How does a binder hold a surface that mixes greasy side chains with positive charges? On small ribosomal subunit protein uS17c from Zoopagomycota, the strand residues Ile6, Met8 and Val55 offer nonpolar packing, while His25 and Lys77 invite polar partners.

Target sequence: MRQNFIGMVVGTAMRKTVKVRVPRHIPHPVVKKIITLHKNYLVHDEKSKCELGDVVRIEACRPLSKRKSFTVAEIIKPARKWVDPETGEVHK

Starting nanobody: QVQLQESGGGLVQAGGSLRLSCAASERIDSLALMGWFRQGPGKEREFAAAINLRGGSTYYADSVKGRFTISRDNDKNTVYLQMNSLKPDDTAVYYCAADRLNLEGFLHKPNIYDYWGQGTQVTVSS

In silico complex, binder last:
């Protein structure tokens, strides 16, 4: 089973690569409360389908380059498919 | 399928207070995020406030910090927005939004929310 995360695309400037910011919800080892840390991943997007603001699922893969060991598995919530609940209009 | 119903909107003078309610059709324990967006005349919908239902953290737009307070009542499956020191610029339709994914850090982005209410009008007169 490969490790996977859900996060938001925050960078698309690189060819076939997106930056995905992932919230990590972990127990604090001392306080025993859940805390949230964020981590940025460089994620392979072979078909360059991702856009800024997309919510994506990423999966671990064999390293594709020096710091790229994740690939886009699916786009869960496209930024362009946000639908206004009043009008039904698609917004960014 | 979660249904959200807002209430508590109305007309209020500047400096006044209102409390908005957003009742969910199921237990809010099953949700990760709930929040409020607003859309003023001629403006795009903007973030106002949100609560992470898993950890209880709250988030506010800079324009409402110190004046608005988001809270919840699990027994009533309801999230509240207490709005104090209201200004004419706060005039808007206020929408409740919710989602099942815990995407903390992105609560200001409307596309992360799958469930939306119909909105309630808040009008603040001078």
């Amino acid at each position: 089973m490969r490790q996977n995360f859900i996060g938001m695309v925050v960078g698309t400037a690189m060819r076939k690569t997106v930056k995905v910011r992932v919230p990590r919800h972990i127990p604090h080892p001392v306080v025993k409360k859940i805390i949230t840390l964020h981590k940025n991943y460089l994620v392979h997007d072979e078909k360059s389908k991702c856009e800024l603001g997309d919510v994506v699922r990423i999966e671990a893969c064999r390293p594709l380059s020096k710091r790229k060991s994740f690939t886009v598995a699916e786009i869960i919530k496209p930024a362009r498919k946000w639908v206004d609940p009043e009008t039904g209009e698609v917004h960014k | 399928q979660v249904q959200l119903q807002e209430s508590g909107g109305g007309l209020v003078q500047a400096g006044g207070s209102l409390r908005l309610s957003c009742a969910a059709s199921e237990r809010i324990d099953s949700l990760a995020l709930m929040g409020w967006f607003r859309q003023g005349p001629g403006k795009e919908r903007e973030f106002a406030a949100a609560i992470n239902l898993r950890g209880g953290s709250t988030y506010y737009a800079d324009s409402v910090k110190g004046r608005f307070t988001i809270s919840r009542d699990n027994d009533k499956n309801t999230v509240y927005l207490q709005m104090n020191s209201l200004k004419p610029d706060d005039t808007a339709v206020y929408y409740c939004a919710a989602d099942r994914l815990n995407l903390e850090g992105f609560l200001h982005k409307p596309n992360i929310y799958d469930y939306w209410g119909q909105g309630t009008q808040v009008t603040v007169s001078s």

Numbering runs sequentially along each chain, rather than by an antibody scheme. The nanobody binds in the model mainly through its CDR3 loop, where all replacements lie unless noted. Each step is compared with the template, the best design so far. All structures and outcomes here are computed predictions, with no experiment behind them.

## Step 1: Asp99 and Asn102

Q: What happens with D99N and N102R?

A: The pair underperforms in silico. In the template, Asp99 forms a salt bridge with target Lys77, and Asn102 hydrogen-bonds to target His25. The variant has no reliable pose, and either the lost charge or the bulky arginine could be responsible.

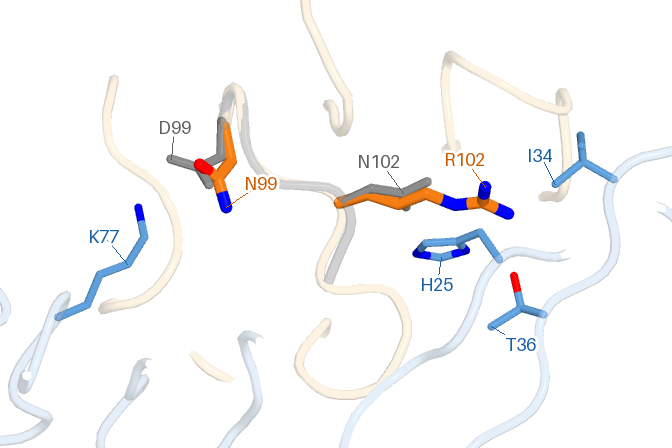
D99N and N102R near target His25 and Lys77, overlaid on the template pose, with old side chains gray, new ones orange and target residues blue. Dashes in these pictures mark polar contacts in a single prediction; the text counts only contacts that most of the models share.

## Step 2: Glutamate at 111

Q: How does N111E fare?

A: It underperforms in silico. The binder's Asn111 hydrogen-bonds to the target's Gly53 backbone and rests against its Ala79. Glutamate is longer and cannot donate a side-chain hydrogen bond, which may explain the uncertain placement.

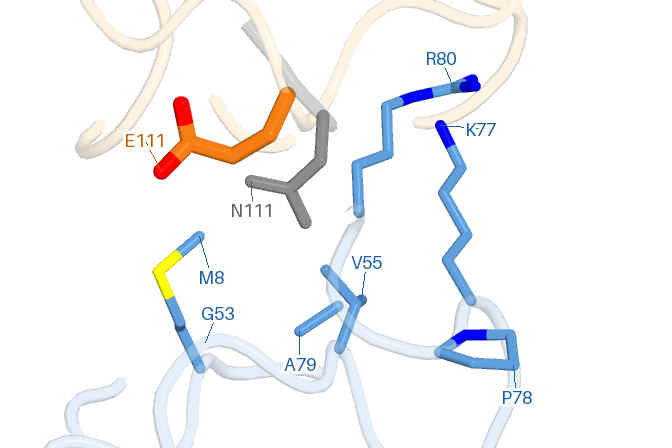
N111E beside target Gly53 and Ala79.

## Step 3: Leu103 and Asn111

Q: What about L103I with N111R?

A: In silico, this variant underperforms, and its pose is unresolved. The binder's Leu103 lies against target Ile6 and Val55. Isoleucine branches closer to the backbone, and arginine far outreaches asparagine, so either may fit poorly.

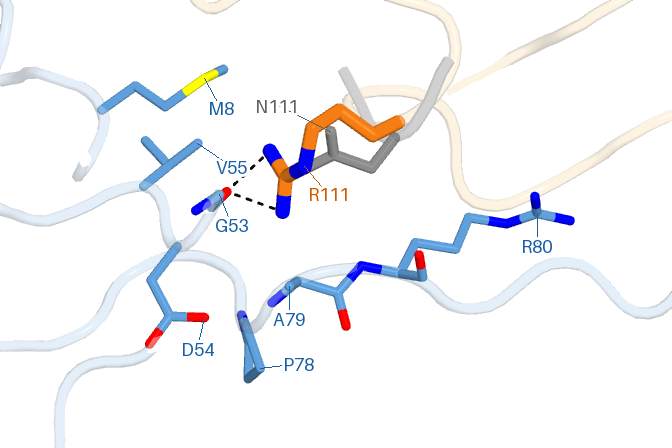
N111R near target Gly53, Pro78 and Ala79.

## Step 4: Valine at 99

Q: What does D99V do?

A: It roughly matches the template in silico and is not kept. Valine gives up the salt bridge, only grazing target Lys77, and the binder shifts. Its Leu103 now meets Lys77 and its Phe106 reaches target Ile6 and Gly7, perhaps offsetting losses that include a hydrogen bond to His25.

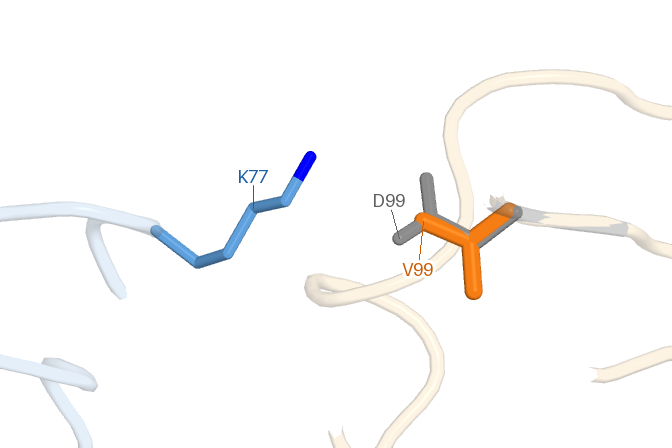
D99V by target Lys77, with the old binder overlaid on the new pose.

## Step 5: Asn102 and Asp114

Q: How do N102S and D114P perform together?

A: They underperform in silico, leaving no dependable pose. Serine may be too short to replace asparagine at target His25, and proline cannot supply the salt bridge that binder Asp114 makes with target Lys77.

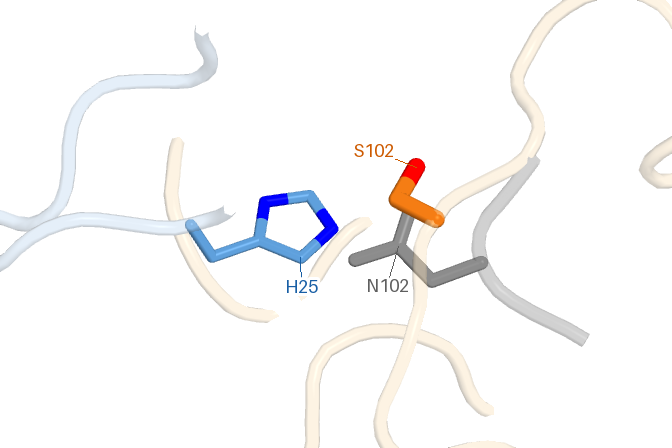
N102S beside target His25.

## Step 6: Gly105 and Asn111

Q: What follows from G105R and N111G?

A: The result underperforms in silico and cannot be placed with confidence. The binder's Gly105 only brushes target His38, but arginine needs much more room. Glycine at 111 also removes the amide that reaches target Gly53. Either could matter.

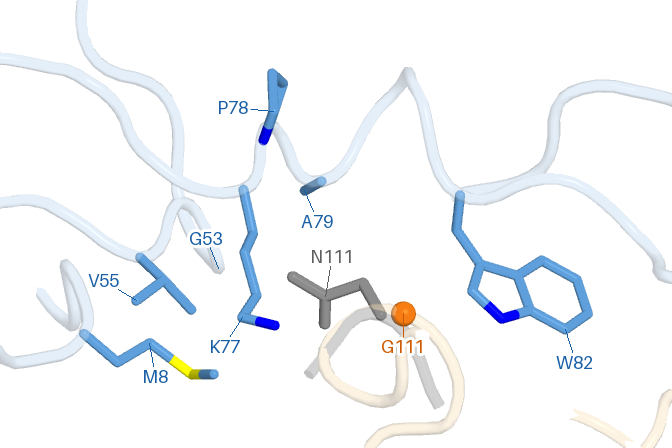
N111G near target Gly53 and Ala79, overlaid on the template pose.

## Step 7: Tryptophan at 106

Q: What is the effect of F106W?

A: Tryptophan underperforms in silico. The template's Phe106 sits against target Met8 and Arg21. The larger ring may not fit there, though the variant's pose is too uncertain to tell.

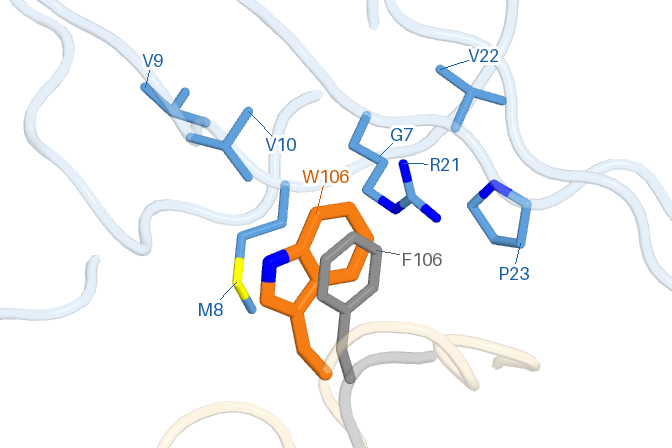
F106W near target Met8 and Arg21, overlaid on the template pose.

## Step 8: Phenylalanine at 103

Q: How does L103F compare?

A: It underperforms in silico, without a settled pose. Both side chains are nonpolar, so the surface of target Ile6 and Val55 probably suits leucine's shape better than a flat ring.

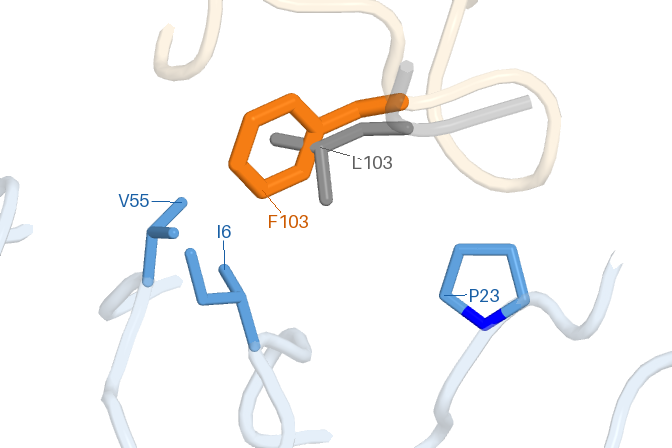
L103F among target Ile6, Pro23 and Val55.

## Step 9: Proline at 114

Q: What does D114P do alone?

A: Alone, it underperforms in silico and yields no trustworthy pose. Proline removes a charge partner for target Lys77 and constrains the backbone, both plausible costs. Step 5 therefore says little about N102S itself.

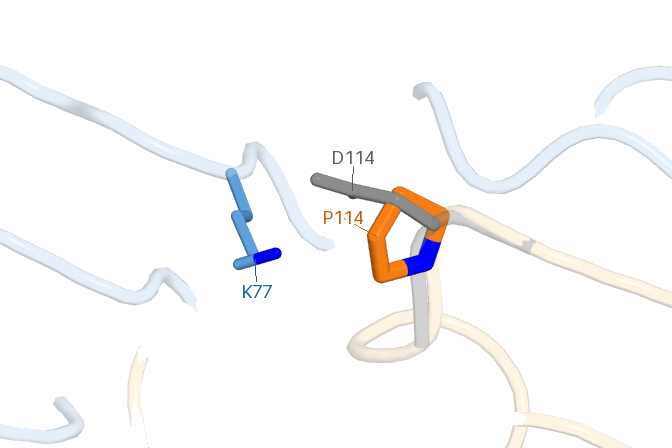
D114P by target Lys77, overlaid on the template pose.

## Step 10: Glu104 and Phe106

Q: What comes of E104Q with F106Q?

A: The two glutamines underperform in silico. The binder's Glu104 hydrogen-bonds to target Thr36 and, through backbone, His38. One replacement neutralizes it, while the other removes the ring against target Met8. Their effects cannot be separated, and no clear pose emerges.

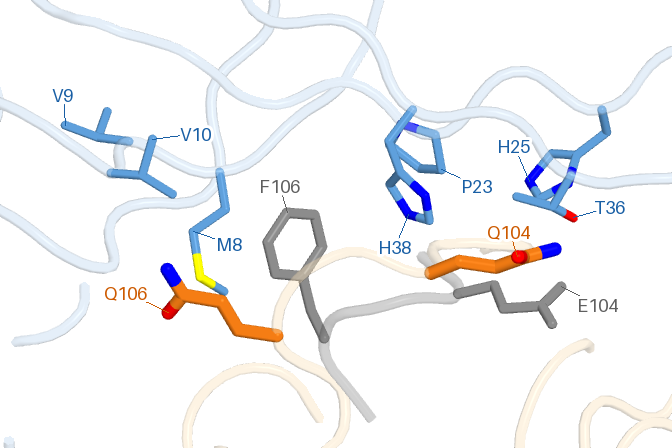
E104Q and F106Q near target Met8, Thr36 and His38, overlaid on the template pose.

## Step 11: Valine at 112

Q: How does I112V fare?

A: It outperforms the template in silico and is carried forward. Valine, one carbon smaller, retains the backbone hydrogen bond to target Lys77, while binder Leu103 loses touch with target Ile6. These contacts do not explain the gain.

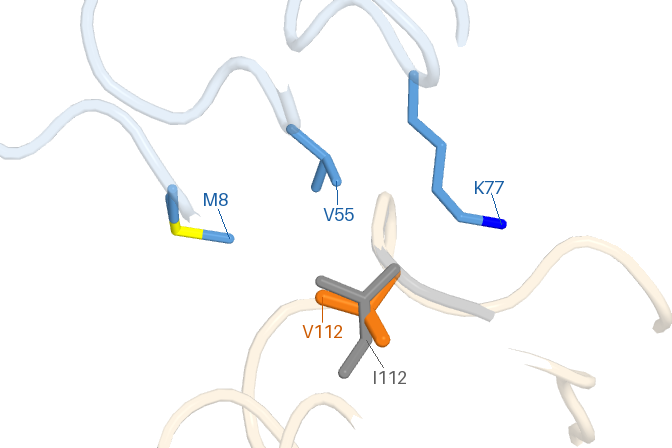
I112V near target Met8, Val55 and Lys77.

## Step 12: Asn102 and Leu103

Q: What happens with N102S and L103Y?

A: Together they underperform heavily in silico, with no credible pose. Serine shortens the side chain facing target His25, and tyrosine replaces the leucine on target Val55. Ring bulk may contribute, as in step 8.

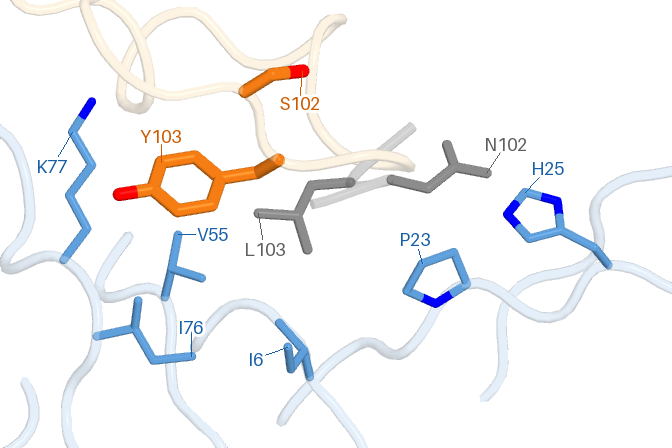
N102S and L103Y near target His25 and Val55.

## Step 13: Two isoleucines

Q: What about F106I with N111I?

A: This pair underperforms in silico by a wide margin, and its placement is unclear. The binder loses both the ring against target Met8 and Arg21 and the amide bonded to target Gly53. Isoleucine probably substitutes poorly for at least one.

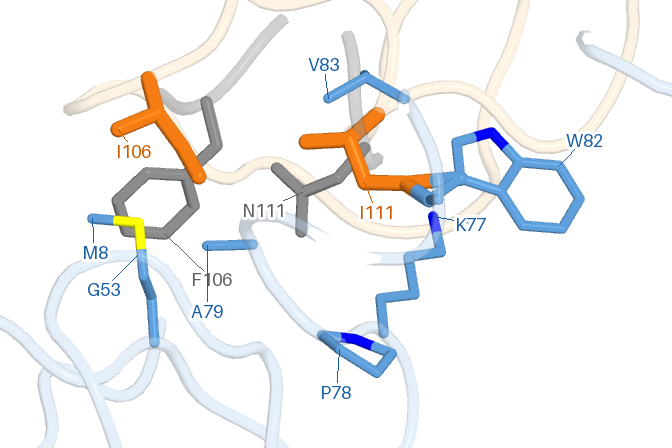
F106I and N111I near target Met8, Gly53 and Ala79.

## Step 14: Position 99 revisited

Q: What does D99V do in the Val112 template?

A: Here it underperforms in silico. The salt bridge to target Lys77 goes, and no convincing alternative pose appears. A replacement tolerated in step 4 thus seems to depend on the rest of the loop.

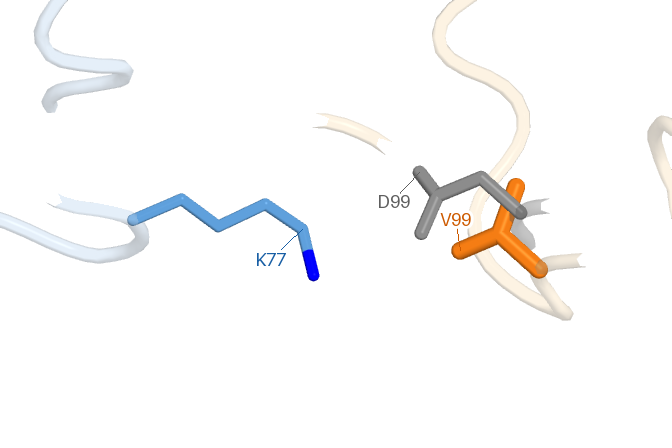
D99V beside target Lys77.

## Step 15: Leu101 and Asn102

Q: How do L101E and N102F perform?

A: In silico they underperform sharply, leaving the pose undetermined. The template's Leu101 leans on target Ile6 and Lys77. Glutamate may be too polar there, and phenylalanine cannot reproduce asparagine's side-chain hydrogen bonding at target His25.

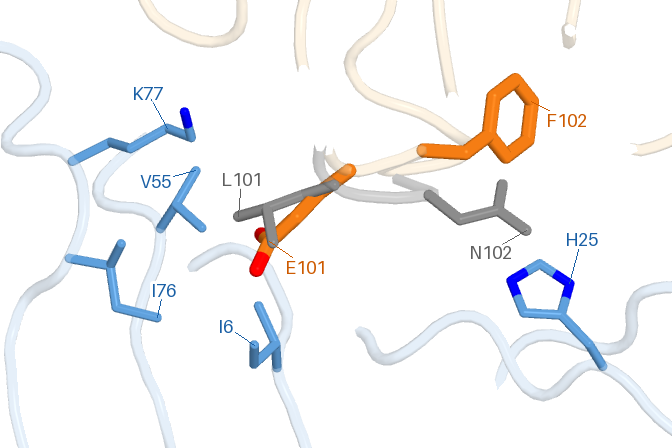
L101E and N102F near target Ile6, His25 and Lys77, overlaid on the template pose.

## Step 16: Val112 and Tyr113

Q: What follows from V112D and Y113W?

A: The variant greatly underperforms in silico and lacks a reliable pose. The binder's Val112 bonds to target Lys77 through backbone, and its Tyr113 has no steady target contact. A charge near target Val55 or a bulkier ring might disturb the loop.

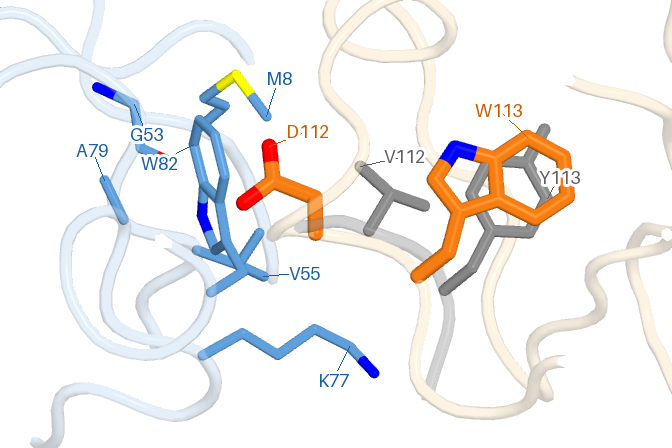
V112D and Y113W near target Val55 and Lys77, overlaid on the template pose.

## Step 17: Asp29 and Pro110

Q: What do D29S, in CDR1, and P110G do?

A: They outperform the template in silico by a wide margin, and both are kept. Neither position touches the target steadily, before or after. However, binder Asn111 gains a hydrogen bond to the target's Pro78 backbone, packing there, and a backbone hydrogen bond with Lys81, while binder Glu104 loses its bond to Thr36. Glycine's flexibility may let Asn111 settle, but neither replacement is tested alone.

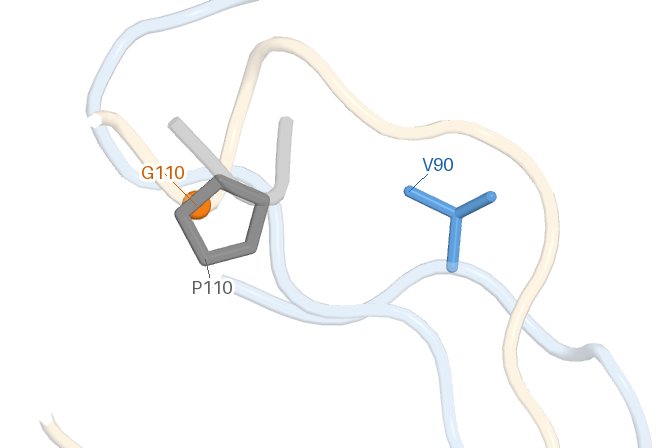
P110G, shown with target Val90.

## Step 18: Gly105 and Lys109

Q: How do G105D and K109M compare?

A: The pair outperforms the template in silico, and both are kept. Unlike glycine, Asp105 rests on target Pro23 and hydrogen-bonds to His25. Met109 keeps lysine's contact with target Met8 and adds Val55, plausibly because an uncharged chain suits that patch. As the binder shifts, its Leu103 takes over target Ile6 and Lys77 from Leu101, its Phe106 reaches Ile6, and its Asn102 loses a backbone bond to His25. The credit cannot be divided.

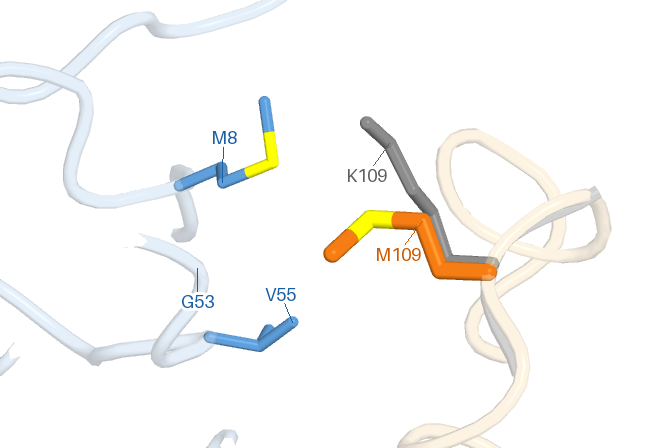
K109M near target Met8 and Val55, with the old binder overlaid on the new pose.

## What this target wants

The best design carries D29S, G105D, K109M, P110G and I112V. It far outperforms the starting nanobody in silico, with a confidently predicted interface.

Final sequence: QVQLQESGGGLVQAGGSLRLSCAASERISSLALMGWFRQGPGKEREFAAAINLRGGSTYYADSVKGRFTISRDNDKNTVYLQMNSLKPDDTAVYYCAADRLNLEDFLHMGNVYDYWGQGTQVTVSS

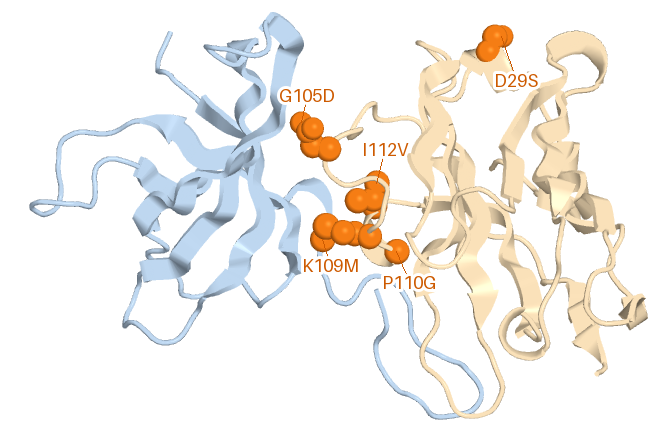
The final complex, target pale blue and binder pale orange, with side chains that differ from the start as orange spheres.

The predictions favor a nonpolar center in which binder Leu103, Phe106 and Met109 together cover target Ile6, Met8 and Val55. Around it, they favor acids: binder Asp99 and Asp114 pair with target Lys77, Asp114 also reaches Lys81, and Asp105 bonds to His25. Position 111 appears to need asparagine's short amide for the target backbone at Gly53, Lys77 and Pro78. Beside it, they favor valine at 112 and, in combination with Ser29, glycine at 110.

The models argue against larger rings at binder positions 103 and 106, proline at 114, glutamate at 111, and giving up the acid at 99 once Val112 is present. Every variant replacing Asn102 or Asn111 also underperforms, although most of that evidence comes from paired replacements.